# Mutational Analysis of a Two-Helix Minibinder Against Bacterial TsaE

The target was TsaE, a bacterial protein that takes part in the threonylcarbamoyladenosine modification of tRNA. The binder was a minibinder of 66 residues.

Target sequence: MGQPGSLSWQLANERQTEAAGALLADRLAPFTEPLLLGLTGPLGAGKTTLARGLLKALGVSGRIKSPTYTLIEPYETTSGPVHHLDLYRLDHPGELEFLGLQDFLDEPGLVLVEWPEKAPVLMKRLDYEIVLAFSGERRTLRIDGSGKAASRMLASLPASFSA

Starting binder sequence: QRRPDDRADRRYRFWMRLLERLEAYERKLRALRRDGDPEAEELYEILEEMIRHVEEKIAEVEREFQ

The two are predicted to dock like this:
Amino acid sequence: MGQPGSLSWQLANERQTEAAGALLADRLAPFTEPLLLGLTGPLGAGKTTLARGLLKALGVSGRIKSPTYTLIEPYETTSGPVHHLDLYRLDHPGELEFLGLQDFLDEPGLVLVEWPEKAPVLMKRLDYEIVLAFSGERRTLRIDGSGKAASRMLASLPASFSA
Amino acid sequence: QRRPDDRADRRYRFWMRLLERLEAYERKLRALRRDGDPEAEELYEILEEMIRHVEEKIAEVEREFQ
């Protein structure tokens, strides 16, 4: 029985959260197969900051913000296409039909989803789940993944974060 | 030879495909609203807002072709 892969980091501030995102981008790229990465945690725990660090490391320039009204924002990177979803405002599952989500989930590239728990269908399909939580004035970042590719990626990460 | 605006063209096609999908849903929801479905009313408002913002994204990409 293979155990699920897991890794946990302490993050002192916003800069470390961005740096953690950048490190994850480095280890996950290039996106030659479909990859679904979920970001969970309470409001203010750093999901968008992590997403911004990841996207910046993939070469996205300019203002990076969560897609409030379209629920989705596409990016073309040298490592492959990336789609950034923010489901915070999702109140009706029917809204996902508007996106044609299946088209993006089955194509090579990264789908990066904030608040994936708003859509149970996505939770079942996550290749990785990144859980951000408060720990006093700091944050914890836990990464869960399953399968051989996830185990190899997690093994390539430092056991503790020091950026 | 590599085309210099391939990325903008792909973004344009992405937004255009999304708009087409939203417009198809708009037609479906209009029929359900006529039948008095209260969930259709809420979704219609969300859909109209999404369409406005997708149209804005399309215009942004079109300006990049200038």

The complexes were modeled, and every binding outcome reported here is a prediction derived from those models, not a measurement.

In the starting model, two binder helices lay across a mixed surface of the target. One part was a strand region with Ile72, Glu73, Pro74, Glu76 and His83, bordered by Tyr69 and Thr70. The other was a helical region with Glu95, Glu97, Phe98, Leu99, Asp103 and Phe104, flanked by His92 and Gly100. Binder helix 1 reached both parts: Phe14 and Trp15 sat against the strands, Leu18, Leu22 and Tyr25 covered the helical region, and Arg21 paired with Asp103. Binder helix 2 added Leu43, Ile46, Leu47 and Met50 near His92, Glu95 and Phe98, and Lys57 formed a salt bridge with Glu73. The starting design served as the first baseline.

## Phe98 and the strand face

The first candidate carried L47W on binder helix 2. Leu47 rested against the target's Phe98. L47W was evaluated for its effect on binding to the target, and the predicted call was neutral, so the baseline was unchanged. Trp47 still covered Phe98. Elsewhere, binder Lys28 gained a salt bridge with target Glu97 and binder Glu39 a hydrogen bond to His92, while binder Phe14 lost its contact with Phe104. A larger nonpolar side chain was apparently tolerated here.

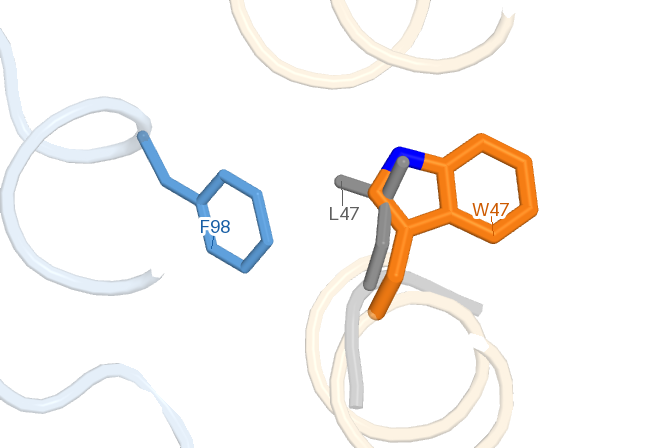
Close-up of L47W, with the old side chain gray, the new one orange and the target's Phe98 blue. These views use one predicted model apiece and draw its polar contacts as dashes; the text goes by what most predictions agree on, which may be fewer bonds.

The next candidate carried W15I on binder helix 1. Trp15 lay over the target's Thr70, Glu73 and Pro74. W15I was predicted to yield a binder that gripped the target just as firmly as the baseline, which was retained. Ile15 only grazed Pro74. The even result is not explained by the contacts, since most of those made by the tryptophan had gone.

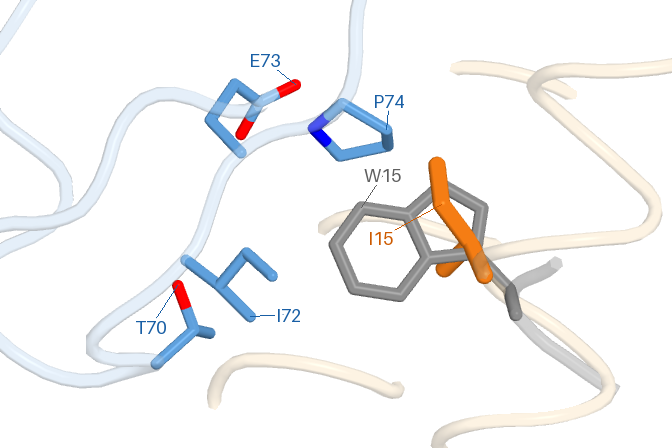
Close-up of W15I with the target's Thr70, Ile72, Glu73 and Pro74.

## From His92 to Asp103

E39N changed a residue of binder helix 2 that made only slight contact with target His92. Following E39N, the complex with the target was predicted to be less stable, and the baseline stood. The position of Asn39 could not be modeled with confidence, so no new contacts could be assigned. The swap removed a negative charge close to a histidine, which may have mattered, but the original contact was too slight to make a firm case.

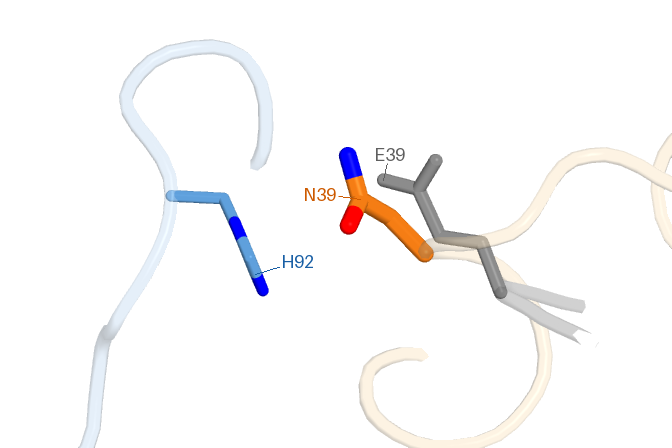
Close-up of E39N with the target's His92.

R21I replaced a central residue of binder helix 1. Arg21 lay along the target's Phe98 and Gly100 and formed a salt bridge with Asp103. R21I was evaluated for its effect on binding, and the predicted call was unfavorable; the mutation was not kept. The modeled placement of Ile21 was uncertain. Isoleucine has no charge and cannot form the salt bridge with Asp103, which is the likeliest reason for the decline.

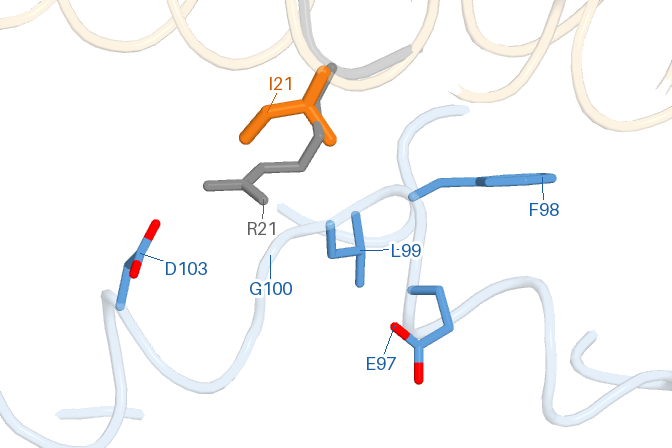
Close-up of R21I, the variant laid onto the earlier design's pose, with the target's Glu97, Phe98, Leu99, Gly100 and Asp103.

I46W altered binder helix 2 where Ile46 touched the target's Glu95. The I46W candidate was expected to grip the target just as firmly as the baseline, which therefore did not change. The model gave no reliable placement for Trp46, so the contacts cannot show how the larger aromatic side chain was accommodated.

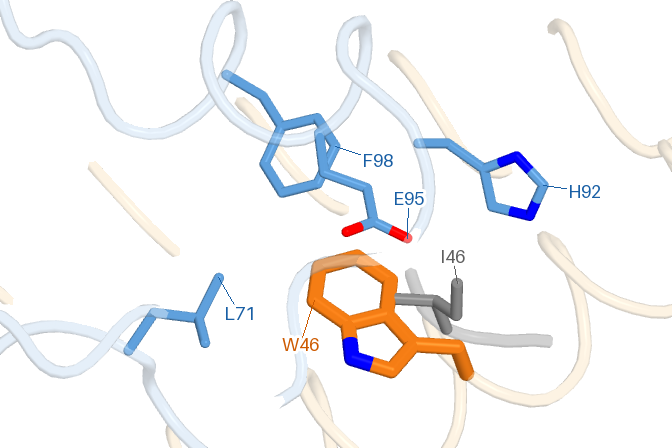
Close-up of I46W with the target's Leu71, His92, Glu95 and Phe98.

## Thr70 and the patch around Phe14

V54A shortened a side chain on binder helix 2. Val54 made only marginal contact with the target's Thr70. Following V54A, the modeled complex was predicted to be less stable, and the baseline was kept. No dependable contacts could be read for Ala54. The loss of nonpolar bulk may have contributed, although the small original contact leaves the result largely unexplained.

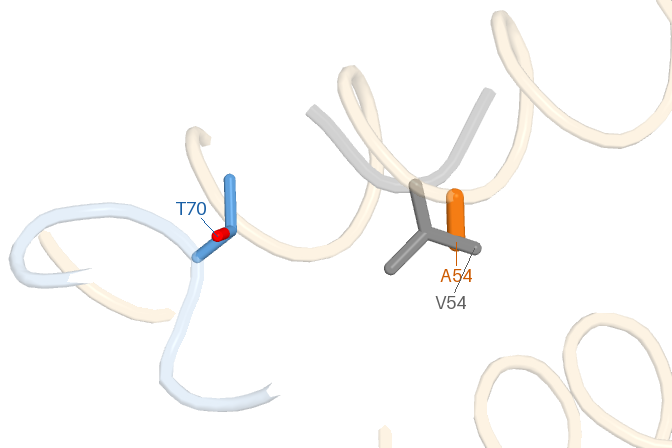
Close-up of V54A with the target's Thr70.

Phe14, on binder helix 1, filled a patch formed by the target's Ile72, Pro74, His83 and Phe104. Three candidates tested it in turn, each against the same baseline. The first was F14M, and its predicted call was unfavorable, leaving Phe14 in place. The modeled position of Met14 was not dependable. Methionine is nonpolar but lacks an aromatic ring, so the loss of aromatic contact is a plausible cause.

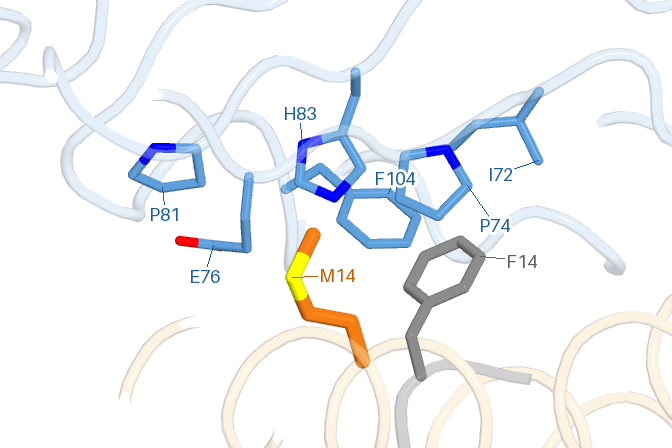
Close-up of F14M with the target's Ile72, Pro74, Glu76, Pro81, His83 and Phe104.

F14L placed a smaller, branched nonpolar side chain against the same four target residues. It yielded a binder predicted to grip the target less firmly than the baseline, and it was set aside. Leu14 also lacked a confident placement. Like methionine, leucine keeps the nonpolar character and loses the ring, which is consistent with a preference for an aromatic residue.

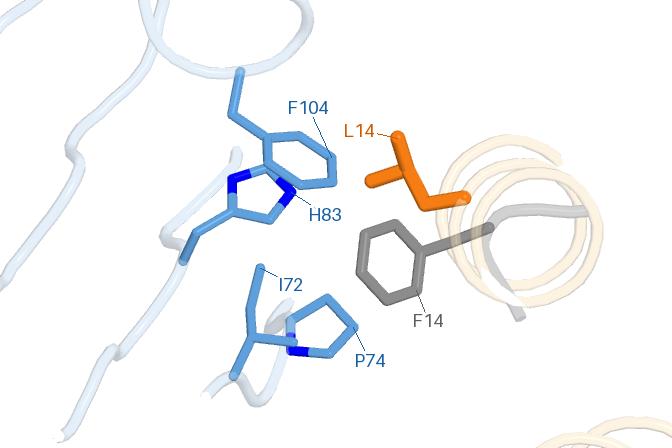
Close-up of F14L with the target's Ile72, Pro74, His83 and Phe104.

F14Q introduced a polar side chain at the position. Following F14Q, the complex with the target was expected to be less stable, and Phe14 remained in the baseline. Gln14 could not be placed reliably. Glutamine offers neither a ring nor a nonpolar side chain for this largely hydrophobic patch, which probably accounts for the result.

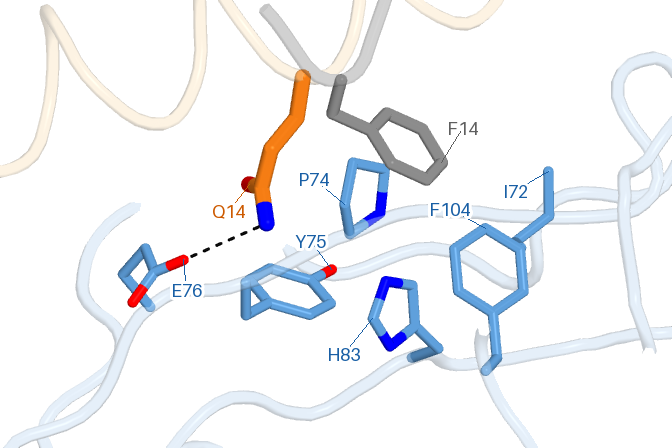
Close-up of F14Q with the target's Ile72, Pro74, Tyr75, Glu76, His83 and Phe104.

## Asp103 and His92

R21W returned to the arginine that contacted the target's Phe98 and Gly100 and paired with Asp103, this time introducing a large aromatic side chain. The predicted call for its effect on binding was unfavorable, and the baseline kept Arg21. The placement of Trp21 was uncertain. Tryptophan brings ample bulk but no positive charge, so the missing salt bridge to Asp103 again offers the simplest explanation.

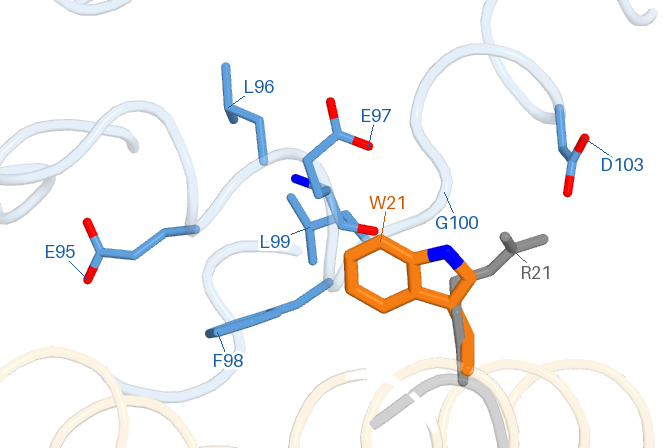
Close-up of R21W, the variant laid onto the earlier design's pose, with the target's Glu95, Leu96, Glu97, Phe98, Leu99, Gly100 and Asp103.

E39L revisited the binder residue at the margin of target His92, replacing the acid with a nonpolar side chain. The resulting binder was predicted to grip the target less firmly than the baseline, which stayed as it was. Leu39 had no trustworthy modeled position. As with asparagine, the negative charge was lost, and this may be the common factor, though the slight original contact keeps that inference tentative.

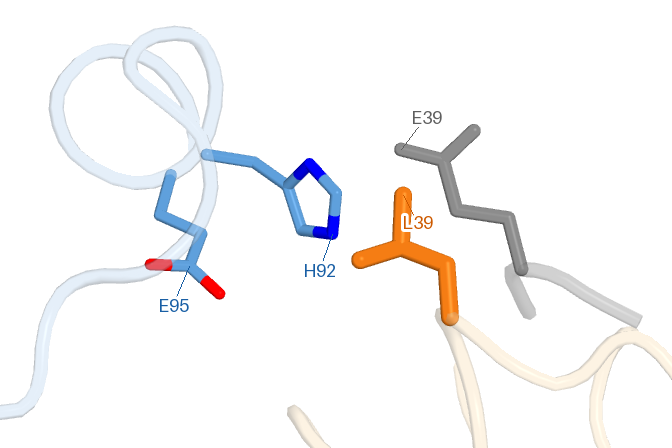
Close-up of E39L with the target's His92 and Glu95.

## Tyr69 and Phe98

H53N changed a residue of binder helix 2. His53 lay against the target's Tyr69. Following H53N, the complex with the target was predicted to be far more stable, and the mutation was carried forward into a new baseline. Asn53 kept its contact with Tyr69 and added a side-chain hydrogen bond to that residue's backbone, a likely contributor to the gain.

Other contacts shifted as well. Binder Trp15 reached Ile72, Arg21 formed a hydrogen bond to the backbone of Phe98, and Leu43 touched Phe98. In exchange, contacts from Arg7 to Glu76, Glu42 to His92 and Glu49 to Tyr69 were lost. The share of the gain due to each change cannot be separated.

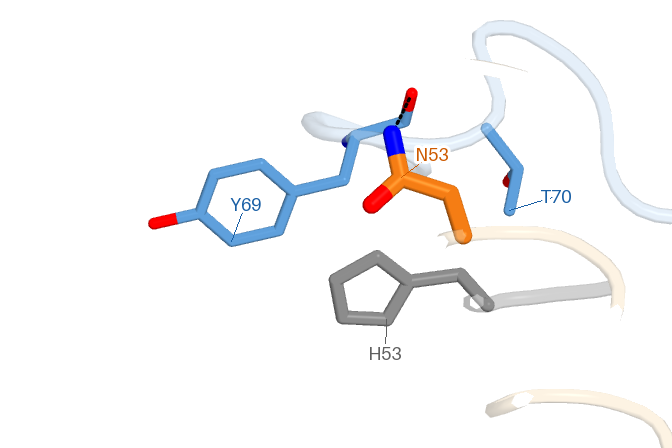
Close-up of H53N with the target's Tyr69 and Thr70.

L47V was tested in the new baseline, where Leu47 still covered the target's Phe98. It was evaluated for its effect on binding, and the predicted call was strongly unfavorable, so Leu47 was retained. Val47 still touched Phe98, but binder Trp15 lost Ile72 and Arg21 lost its hydrogen bonds to the backbones of Glu97 and Phe98. Valine is smaller than leucine, and poorer filling beside Phe98 may have unsettled the neighboring contacts.

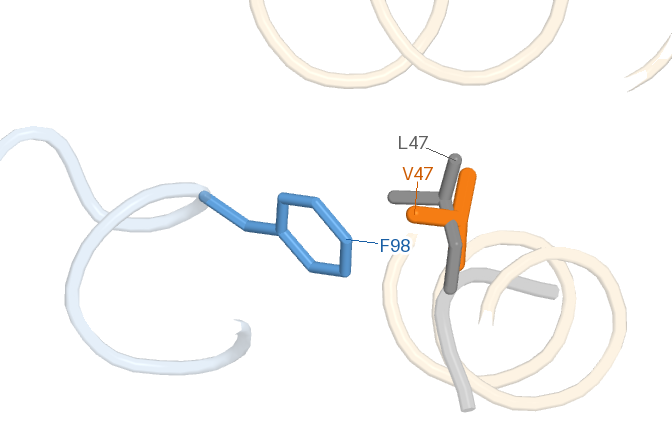
Close-up of L47V with the target's Phe98.

## Glu76 and the binder's N-terminal segment

R10F replaced a charged residue on binder helix 1. Arg10 lay against the target's Glu76. The R10F candidate was predicted to grip the target more firmly than the baseline, and it became the new baseline, now carrying both H53N and R10F. Phe10 touched Pro74 and Tyr75 as well as Glu76. Its aromatic ring probably suited the nonpolar and aromatic surface beside the acid. Binder Lys57 also gained contact with Thr70, while Asn53 lost both its hydrogen bond and its contact with Tyr69.

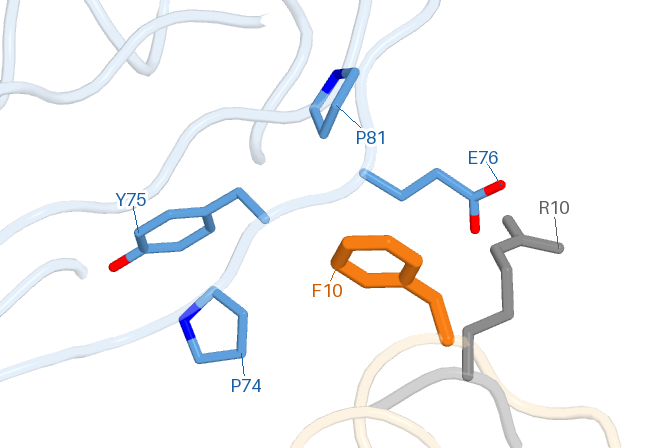
Close-up of R10F with the target's Pro74, Tyr75, Glu76 and Pro81.

P4L altered the loop ahead of binder helix 1, where Pro4 had no lasting contact with the target. Following P4L, the complex was predicted to be equally stable, and the baseline was unchanged. Leu4 made no lasting contact either, which fits a position outside the interface.

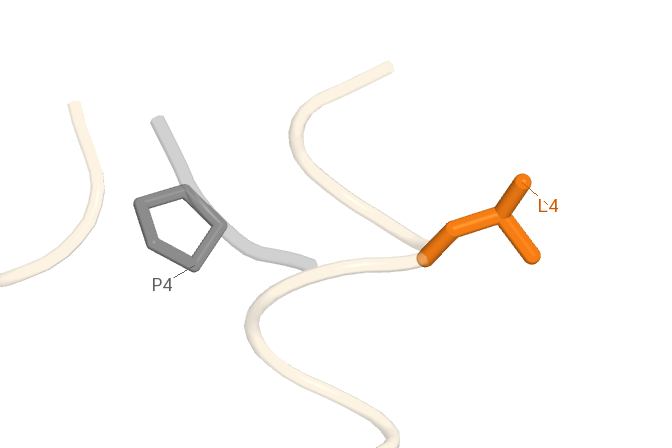
Close-up of P4L, the old binder laid onto the new pose, with no target residue close enough to be drawn.

## His92 and the loop near Glu76

L43D introduced an acid on binder helix 2, where Leu43 touched the target's His92 and Phe98. The predicted call for its effect on binding was unfavorable, and Leu43 stayed. Asp43 kept contact with Phe98 but not with His92. Binder Glu42 gained a hydrogen bond to His92 and Ile46 a contact with Phe98, yet these did not offset the change. A charged side chain is a poor match for the aromatic surface of Phe98, a probable reason for the loss.

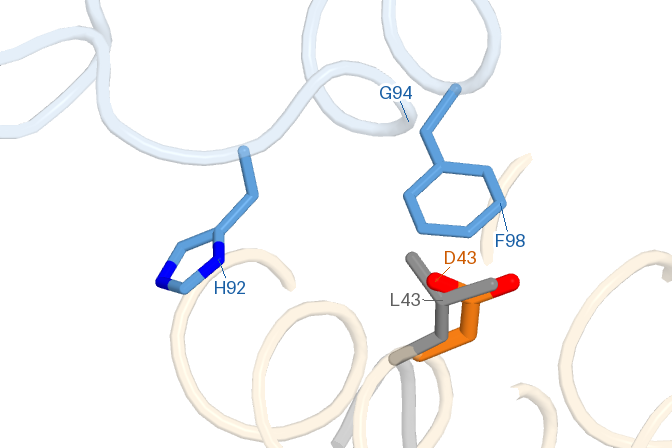
Close-up of L43D with the target's His92, Gly94 and Phe98.

R7E reversed a charge in the loop before binder helix 1. In this baseline, Arg7 had no lasting contact with the target. The R7E binder was predicted to grip the target just as firmly, so the baseline did not change. Glu7 came only marginally near target Glu76, and binder Asn53 regained its hydrogen bond to the backbone of Tyr69. The weak involvement of position 7 probably explains why reversing its charge had so little effect.

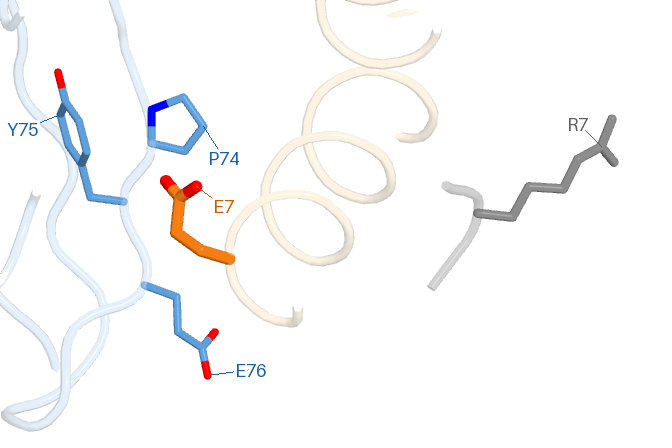
Close-up of R7E, the old binder laid onto the new pose, with the target's Pro74, Tyr75 and Glu76.

## Trp15 and Arg21 on helix 1

W15M replaced the binder tryptophan that, in this baseline, covered the target's Thr70, Ile72 and Pro74. Following W15M, the complex with the target was predicted to be far less stable, and Trp15 was kept. Met15 had no reliable modeled position. The loss of the broad aromatic surface is a reasonable explanation, although W15I had come out even in the starting design, before the baseline gained H53N and R10F.

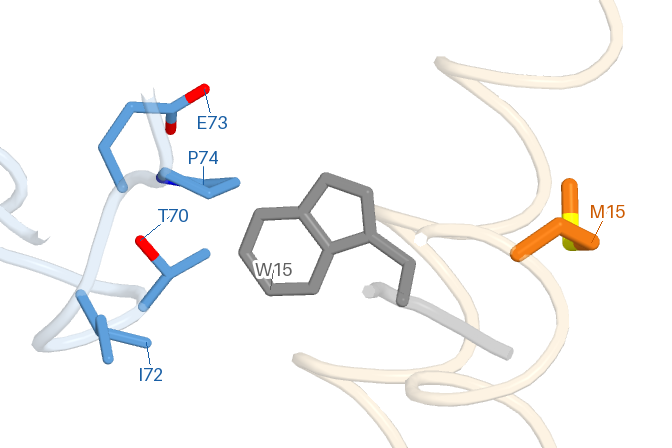
Close-up of W15M, the variant laid onto the earlier design's pose, with the target's Thr70, Ile72, Glu73 and Pro74.

R21E reversed the charge of the arginine that, in this baseline, formed hydrogen bonds to the backbones of target Glu97 and Phe98, touched Gly100 and made a salt bridge with Asp103. The predicted call for R21E was strongly unfavorable, and Arg21 remained. Glu21 sat close to Asp103, so two negative charges faced each other where opposite charges had paired, and repulsion is the likely cause.

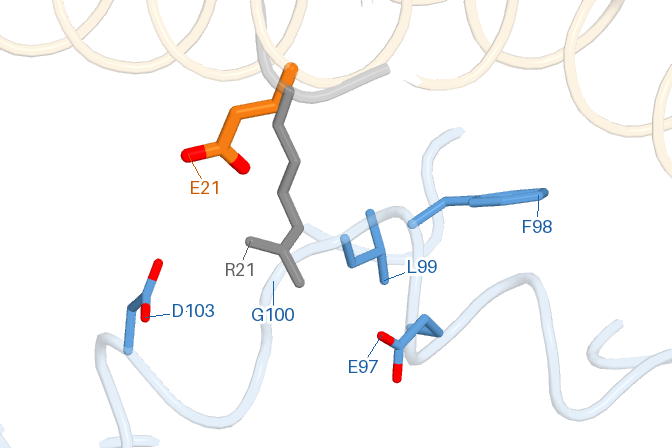
Close-up of R21E with the target's Glu97, Phe98, Leu99, Gly100 and Asp103.

## The final design

The best design overall carried two mutations relative to the start, H53N and R10F, and was predicted to bind far better than the starting design.

Final binder sequence: QRRPDDRADFRYRFWMRLLERLEAYERKLRALRRDGDPEAEELYEILEEMIRNVEEKIAEVEREFQ

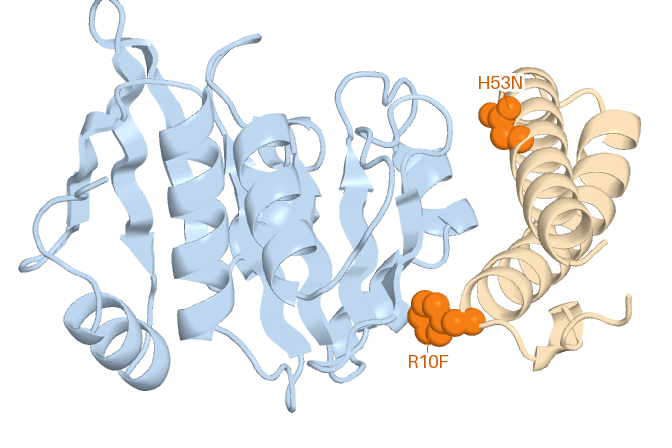
The whole final complex, with the target pale blue, the binder pale orange and the side chains that differ from the start shown as orange spheres.

In its model, Phe10, Phe14 and Trp15 covered the strand face, while Arg21 held Asp103 and the backbones of Glu97 and Phe98. Leu22, Tyr25, Leu43, Leu47 and Met50 gathered around Phe98. Arg17 formed a salt bridge with Glu107, and Lys57 kept its salt bridge with Glu73.

## What this target wants from a binder

On the strand face, the predictions favored aromatic side chains. Position 14 was the clearest case: methionine, leucine and glutamine all fell short of phenylalanine against Ile72, Pro74, His83 and Phe104. At position 10, phenylalanine was preferred to arginine beside Pro74, Tyr75 and Glu76. Tryptophan was the safer choice at position 15, with the reservation that isoleucine matched it in the starting design.

Position 21 called for a positive charge facing Asp103. Neither a nonpolar nor an aromatic replacement was predicted to match arginine, and an acid was among the most damaging changes.

Around Phe98, the predictions favored sizable nonpolar side chains. Position 47 accepted leucine or tryptophan but not the smaller valine, and position 43 favored leucine over aspartate. Position 46 accepted isoleucine or tryptophan.

Asparagine at position 53 was strongly favored over histidine, but its contact with Tyr69 came and went between models, so the hydrogen bond may be only part of the reason. Glutamate at position 39 and valine at position 54 were also best left alone, for reasons the contacts do not settle. Positions 4 and 7 had little predicted influence. The changes to avoid, on this evidence, are losing the ring at position 14, losing or reversing the charge at position 21, and placing a small or acidic side chain beside Phe98.